Target, the SpaA-like prealbumin fold domain-containing protein: MNNEKRDNRNKAGKLGKIIVNVFMESKNGSKMEGIKINLYRINGVSPQLEISKLTDKNGVVIFDNLSPGNYRVIEIIDKEIYEKPIYKSWNEVNISNYLKETVIDIINRKKRS

Starting minibinder: MKSRKEKIIEVIEEAAILFDSIPGFPKDVVEYYKLVFDEIGDDKELLRQEVRRFRRSLDAVEKEIENIEGDPSYLKKLLKEARERVEELEKLVE

Predicted starting complex, target first:
């Protein structure tokens, strides 16, 4: 058996990916650049921050090379300006050997002044 | 009188002292719970689910305390206080 050896050598090629898209108002709305997205691993004894990234000019964050496990995506946004985010498929994700790629769409809406 | 949100934040912050006192325990767990409970707001079903996760984090702390070399008495005191605060939180989301 060389499952451990194969898994170690092929981590980058067989690991999971979570793609996050951030929009204003609707999926047809403006892409939101510079939005901080936190990825937490939540299948252990306690939630642990895996990594934090900012959305690019297309409103996208890619978290790649993810080992199997349960994750939660949390957007960090100014609550003085924006209502709480809408996660189209909720923000908890299972990455497994059978499901290696997931897309999460986040929709933000400005608070009325 | 404190709102439900203020009481939840207070419980999380008191537990933070405990989490920060355990070597090797994830330092970001406090930020996680603050963010998640703020996101959930007043949705009682989601609150109950996340309070159960918070209690599981305290159960994990209890196991780490029992396995740590040295005198655990201070950490056990902090854990007892945190469990009392979680009981208050559980009543808030019943």
């Amino acid at each position: 058996m060389n499952n451990e050896k194969r898994d170690n050598r092929n981590k980058a090629g067989k690991l999971g990916k979570i793609i996050v898209n951030v929009f204003m108002e609707s999926k047809n709305g403006s892409k939101m650049e510079g939005i901080k997205i936190n990825l937490y691993r939540i299948n252990g004894v306690s939630p642990q921050l895996e990594i934090s990234k900012l959305t690019d000019k297309n409103g996208v964050v890619i978290f790649d090379n993810l080992s199997p496990g349960n994750y939660r995506v949390i957007e960090i946004i100014d609550k003085e300006i924006y209502e709480k985010p809408i996660y189209k498929s909720w923000n908890e994700v299972n990455i497994s050997n059978y499901l290696k790629e997931t897309v999460i769409d986040i929709i933000n809406r400005k608070k009325r002044s | 009188m404190k709102s439900r949100k203020e009481k939840i934040i207070e419980v999380i912050e008191e537990a933070a002292i405990l989490f920060d006192s355990i070597p090797g325990f994830p330092k970001d767990v406090v930020e996680y719970y603050k963010l998640v409970f703020d996101e959930i707001g007043d949705d009682k079903e989601l609150l109950r689910q996340e309070v159960r996760r918070f209690r599981r984090s305290l159960d994990a702390v209890e196991k780490e305390i029992e396995n740590i070399e040295g005198d655990p008495s201070y950490l056990k005191k902090l854990l007892k206080e945190a469990r009392e605060r979680v009981e208050e939180l559980e009543k808030l989301v019943e």

All structures and binding outcomes here were predicted, and none was tested by experiment.

Step 1. Binding after E39A was predicted to be about the same. In the binder's second helix, Glu39 had hydrogen-bonded to target Tyr87 and Asn91 and rested against Tyr87, whereas alanine only grazed target Trp90. The hydrogen bonds apparently brought little net benefit, perhaps because stripping water from a carboxylate is costly. The starting design remained the baseline.

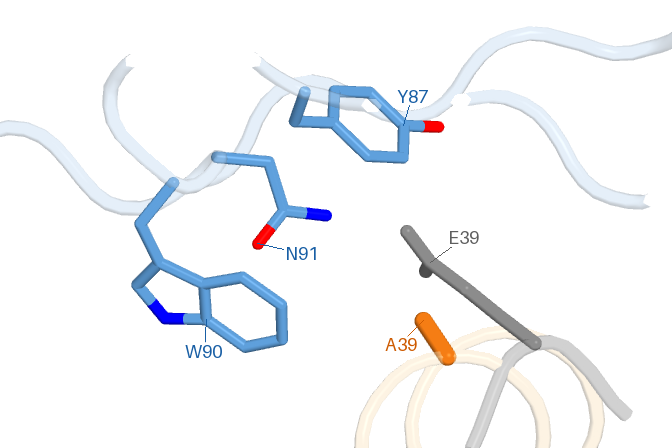
E39A beside target Tyr87, Trp90 and Asn91, with the old side chain gray, the new one orange and target residues blue. Dashes in these pictures mark polar contacts in a single prediction; a bond that most other predictions lack is treated as absent in the text.

Step 2. In the E31L/E39W variant, the binder's modelled hold on the target was stronger. Trp39 lay against target Lys84, Pro85, Tyr87 and Trp90. It replaced the glutamate's hydrogen bonds with one from its own backbone to Lys84 and another to the backbone of Pro85. In the same helix, Leu31 lost the glutamate's faint contact with target Tyr40, and Val36 reached target Ile74. A broad indole among proline and aromatic rings was the likelier source of the gain, although the mutations were not separated. Both entered the baseline.

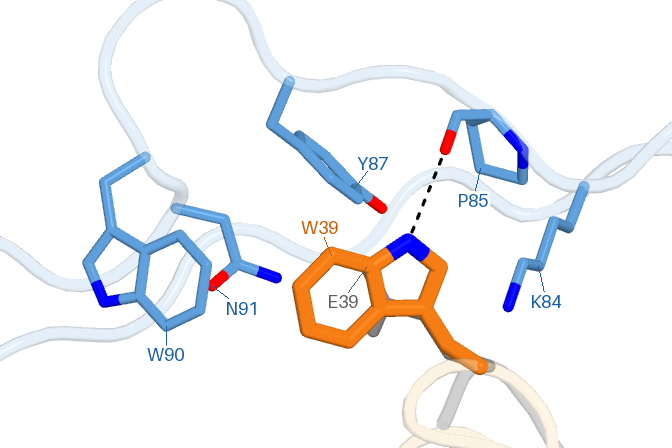
E39W with target Lys84, Pro85, Tyr87, Trp90 and Asn91.

Step 3. The D28N/R56Q/S57A variant was predicted to be a far worse binder than the baseline and was dropped. In the binder's third helix, Ser57 had made a backbone-to-backbone hydrogen bond with target Val45 and another hydrogen bond to target Ser46; alanine simply leaned on Val45. Binder Gln56 lost a marginal contact with that valine, and Asn28, in a binder loop, let go of target Leu49. Binder Tyr32 and Arg53 also left target Ile42. The fit along this stretch seemed to have loosened, but no single mutation could be blamed.

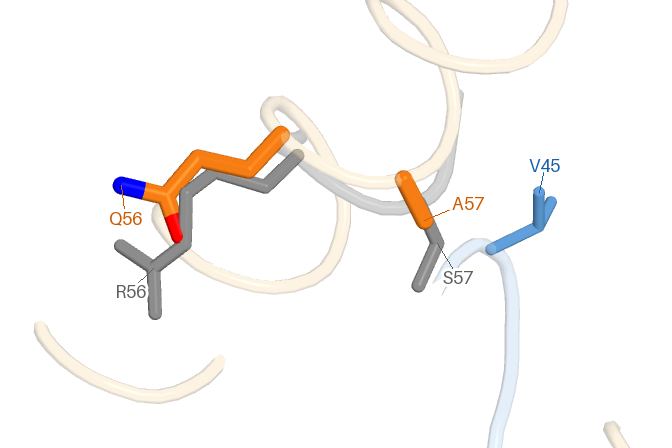
S57A and R56Q near target Val45, with the old binder superimposed on the new pose.

Step 4. In silico, the I40L/E94S variant's affinity was about on par with the baseline. At the end of the binder's second helix, Leu40 brushed target Trp90, where isoleucine had had no lasting contact. Position 94, the binder's last residue, made none in either form. Binder Val36 lost its contact with target Ile74 at no evident cost. Neither mutation was kept.

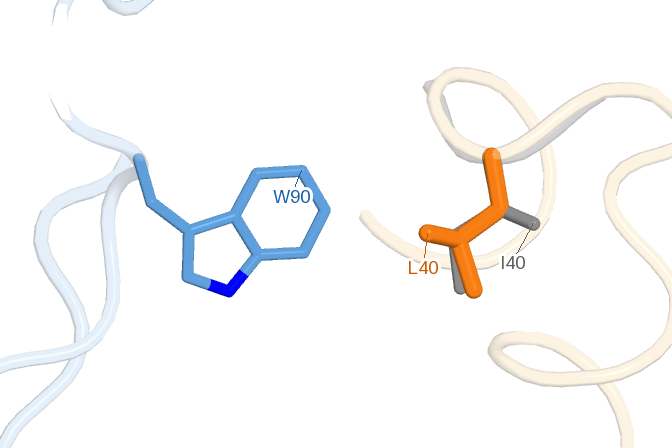
I40L next to target Trp90.

Step 5. The predicted affinity conferred by N67S trailed that of the baseline. Neither asparagine nor serine at this position in the binder's third helix engaged the target. Binder Phe25 lost its packing against target Ser46, which hinted at an indirect shift, but the contacts gave no clear cause. Asn67 stayed.

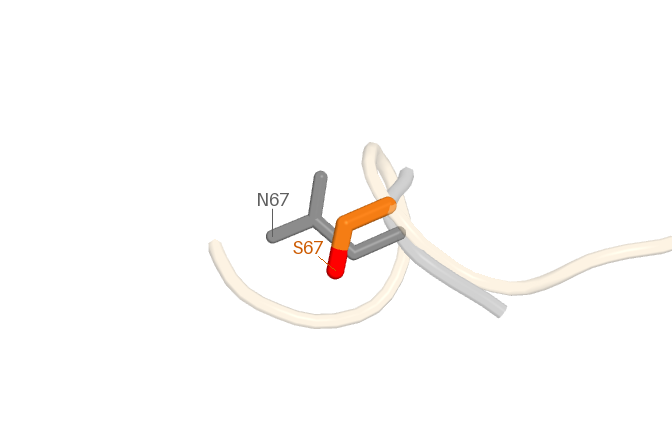
N67S, with the old binder superimposed on the new pose and no target residue near enough to draw.

Step 6. Binding after E50Q was computed to be weaker. Glu50, in the binder's third helix, had formed a salt bridge with target Arg72, which glutamine scarcely reached. Binder Val36 also came away from target Arg72 and Ile74. Because glutamine has nearly the shape of glutamate but no charge, this single mutation suggested that the negative charge facing the arginine mattered. The baseline kept Glu50.

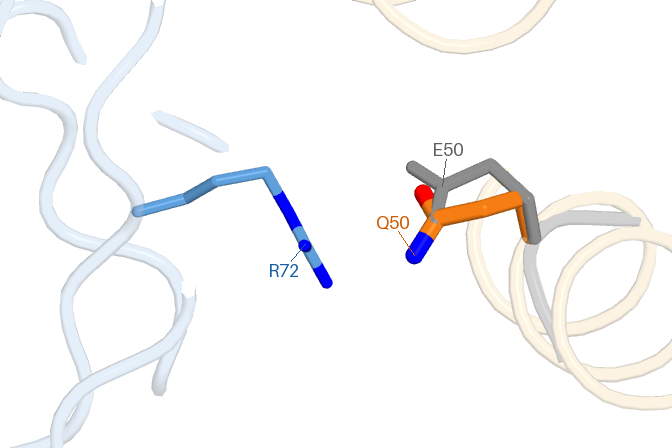
E50Q opposite target Arg72.

Step 7. In the L31E/L47Q/E64R variant, the binder's predicted hold on the target was stronger. Binder position 31 returned to its original glutamate, and the other two mutations lay in the third helix. None of the three positions had a persistent target contact before or after. Elsewhere, binder Val36 lost its packing with target Ile74, as did binder Arg53 with target Ile42, so the contacts did not explain the gain. The variant became the baseline, with Trp39 retained and Leu31 evidently dispensable.

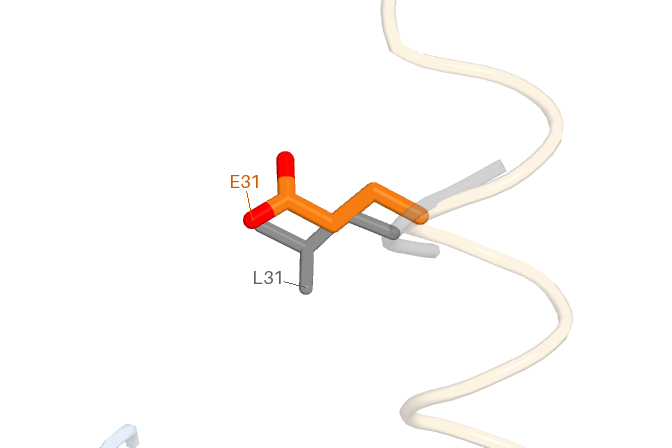
L31E, with no target residue close enough to be shown.

Step 8. The R53G/S57D variant was modelled as a much poorer binder than the baseline. From the binder's third helix, Arg53 had packed against target Pro47 and formed a salt bridge with target Glu92, despite lying near the like charge of target Arg72. Glycine offered only a glancing contact with target Val45. Binder Asp57 lost serine's backbone bond to Val45, though it packed there and hydrogen-bonded to target Ser46, including its backbone. The lost salt bridge and glycine's tendency to destabilize helices were plausible causes, but the aspartate could have contributed. Both mutations were discarded.

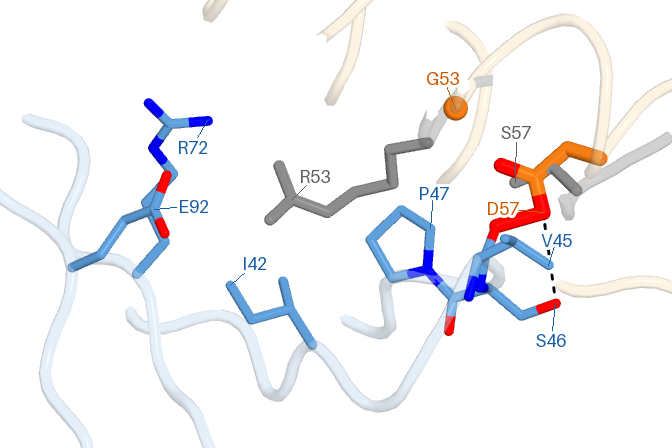
S57D and R53G with target Ile42, Val45, Ser46, Pro47, Arg72 and Glu92.

Step 9. In silico, the D28Y/G41Q/R56W variant's affinity declined relative to the baseline. Binder Tyr28 extended the aspartate's packing on target Leu49 to Gln48 and hydrogen-bonded to the Leu49 backbone. Binder Gln41, in a loop, and Trp56 stayed as peripheral as the residues they replaced. Meanwhile, binder Phe25 and Ser57 lost contacts with target Ser46, binder Pro26 left target Gln48, and binder Lys5 approached the like charge of target Lys79. These costs may have outweighed the new contacts, and the baseline stood.

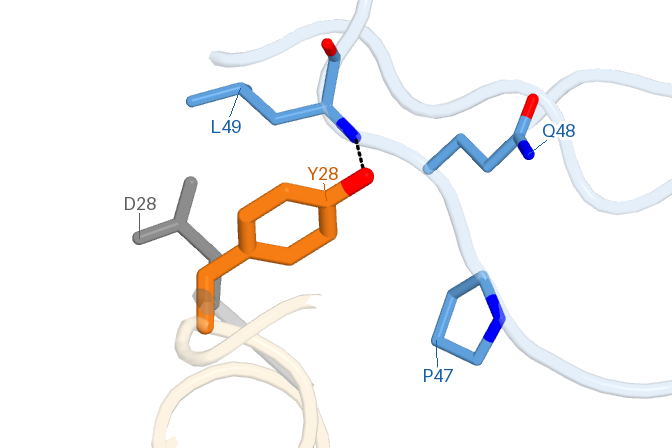
D28Y alongside target Pro47, Gln48 and Leu49.

Step 10. The expected affinity conferred by I40W/E50Q fell far below that of the baseline. No reliable bound arrangement emerged, so new contacts could not be read. Binder Ile40 had only skimmed target Lys84, while binder Glu50 had paired with target Arg72. Removing that charge had already hurt in step 6, and a bulky tryptophan may have added strain. The pair was not kept.

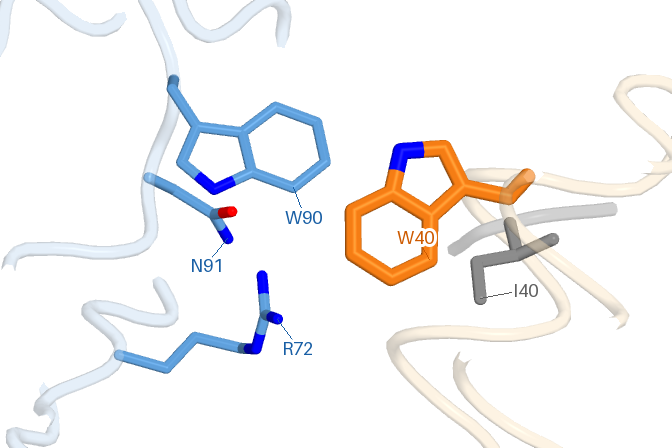
I40W with target Arg72, Trp90 and Asn91.

Step 11. Binding after Y32W was predicted to be far weaker, and the binder could not be placed on the target with confidence. Tyr32, in the binder's second helix, had nestled among target Tyr40, Ile42, Pro47, Arg72 and Ile74 and hydrogen-bonded to Arg72. Tryptophan is larger and lacks the hydroxyl, so it probably matched neither the shape nor the polar partner of this largely hydrophobic site. Tyr32 was retained.

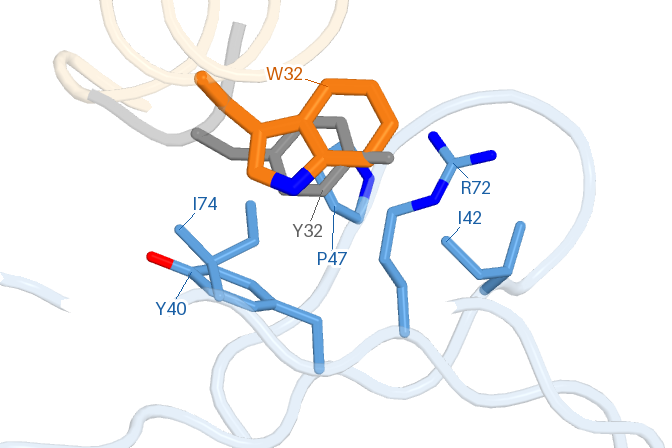
Y32W among target Tyr40, Ile42, Pro47, Arg72 and Ile74.

Step 12. In the R53K variant, the binder's computed hold on the target was essentially unchanged. Lysine preserved the salt bridge to target Glu92 and remained near target Arg72, but gave up arginine's packing against target Pro47. Binder Asp28 gained a hydrogen bond to the backbone of target Leu49, while binder Phe25 and Ser57 lost contacts with target Ser46. A long, positive side chain appeared sufficient at position 53. The baseline kept arginine.

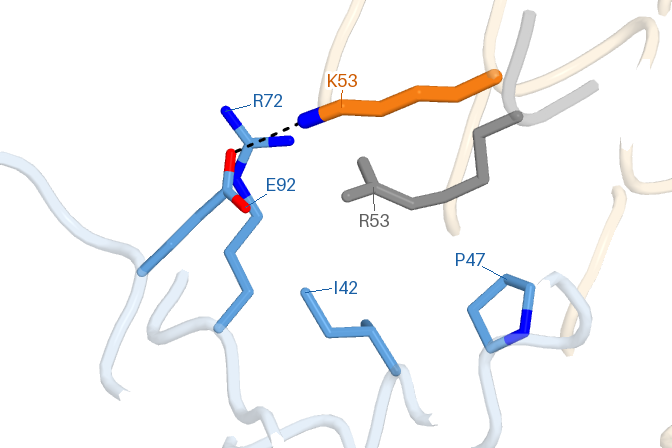
R53K with target Ile42, Pro47, Arg72 and Glu92.

Step 13. The I9L/V51I/F54Y variant was predicted to bind the target better than the baseline did. Position 9 lay in the binder's first helix and positions 51 and 54 in its third, and none touched the target consistently before or after. These conservative mutations may have adjusted packing between the helices, but the interface contacts offered no explanation. All three were carried forward.

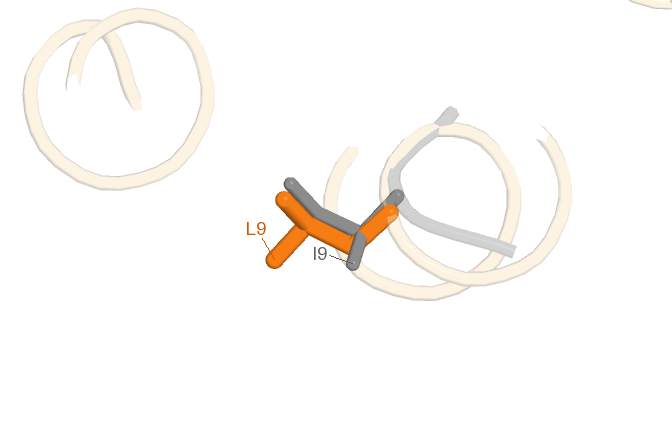
I9L, with no target residue within drawing range.

Step 14. In silico, the V36L/R53G/S57D variant's affinity dropped sharply from the baseline. Leu36, in the binder's second helix, met target Arg72 as valine had. Binder Gly53 lost arginine's contacts with target Pro47 and Glu92, and binder Asp57 traded a hydrogen bond to target Ser46 for slight contact with target Gly44 and Val45. Binder Tyr33 also slipped off Pro47. New packing by binder Trp39 on target Asn91 and binder Arg64 on Val45 did not compensate. The resemblance to step 8 implicated the shared R53G/S57D pair, and the variant was set aside.

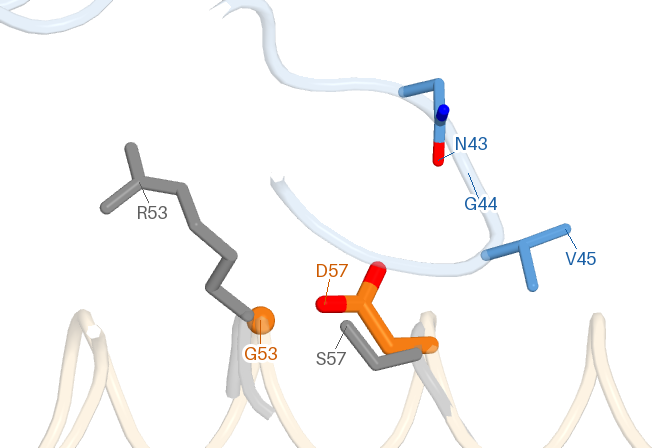
S57D and R53G near target Asn43, Gly44 and Val45, with the old binder superimposed on the new pose.

Step 15. The modelled affinity conferred by L46V/R53H/R56Y trailed that of the baseline by a wide margin, with no trustworthy complex to inspect. In the binder's third helix, Leu46 had rested on target Trp90, Arg53 had engaged target Pro47 and Glu92, and Arg56 had grazed target Gly44 and Val45. Valine may have been too short to reach the tryptophan, and a mostly neutral histidine would be a poor salt-bridge partner, but the effects could not be separated. None of the mutations was kept.

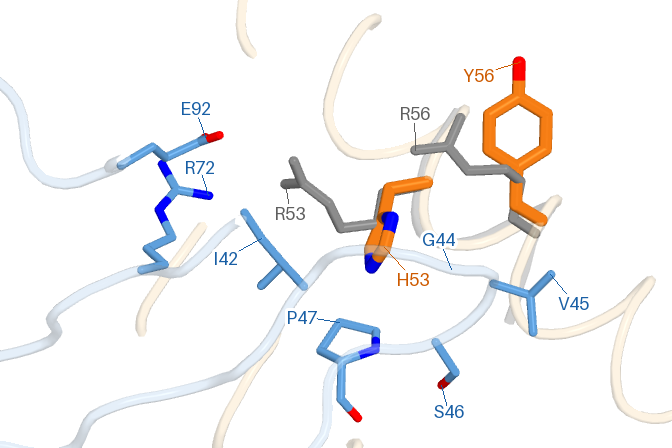
R53H and R56Y with target Ile42, Gly44, Val45, Ser46, Pro47, Arg72 and Glu92, the variant superimposed on the earlier design's pose.

Step 16. Binding after V29A was predicted to be stronger. At the start of the binder's second helix, Val29 had made only light contact with target Ser46 and Pro47, whereas alanine settled against Pro47. Binder Phe19, Phe25 and Asp28 gained packing on target Ser46, Val45 and Gln48, respectively. The smaller, helix-favoring side chain probably let this target loop sit closer. Binder Arg53 left Pro47 and binder Ser57 lost its hydrogen bond to Ser46, so, as in step 12, neither contact looked essential. The mutation was kept.

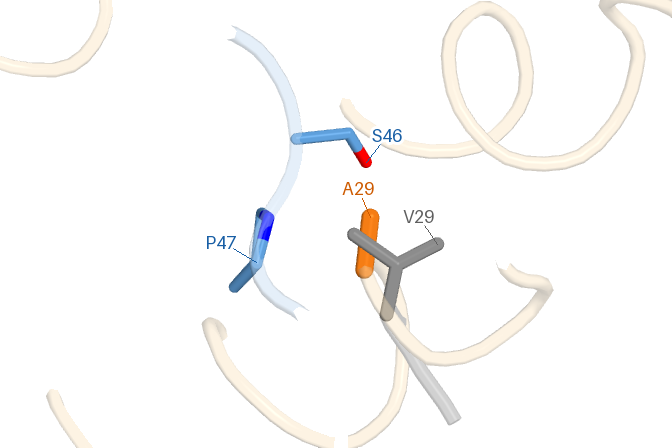
V29A beside target Ser46 and Pro47.

The best design overall carried I9L/V29A/E39W/L47Q/V51I/F54Y/E64R. Its interface was modelled with confidence, and its predicted binding was far better than that of the starting design.

Final sequence: MKSRKEKILEVIEEAAILFDSIPGFPKDAVEYYKLVFDWIGDDKELQRQEIRRYRRSLDAVEKRIENIEGDPSYLKKLLKEARERVEELEKLVE

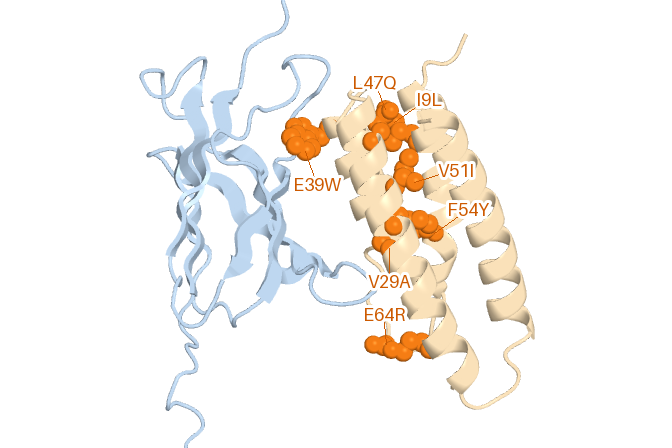
The whole final complex, with the target pale blue, the binder pale orange and side chains that differ from the start as orange spheres.

The predictions favored an interface built around two aromatic residues on the binder's second helix. Position 32 called for tyrosine, packed among target Tyr40, Ile42, Pro47 and Ile74 and hydrogen-bonded to target Arg72. Position 39 appeared to suit tryptophan, spread across target Lys84, Pro85, Tyr87, Trp90 and Asn91, although that mutation was never tried alone. On the third helix, the predictions favored a negative charge at 50 facing target Arg72 and a long, positive side chain at 53, arginine or lysine, facing target Glu92. A small alanine at binder position 29 suited target Pro47.

Supporting contacts, not tested individually, came from binder Phe19, Phe25, Pro26, Asp28 and Tyr33 along target Val45 to Leu49. Binder Leu35 also covered target Ile74 and Ile76, binder Leu46 met target Trp90, and binder Asp38 paired with target Lys79. Some gains came from groups of mutations with no steady target contact, so positions outside the interface also deserved attention. The predictions argued against tryptophan at binder position 32, neutralizing Glu50, the R53G/S57D pair and, for unclear reasons, N67S. Every combination that replaced binder Asp28 or Arg56 also fared worse, though neither position was isolated as the cause.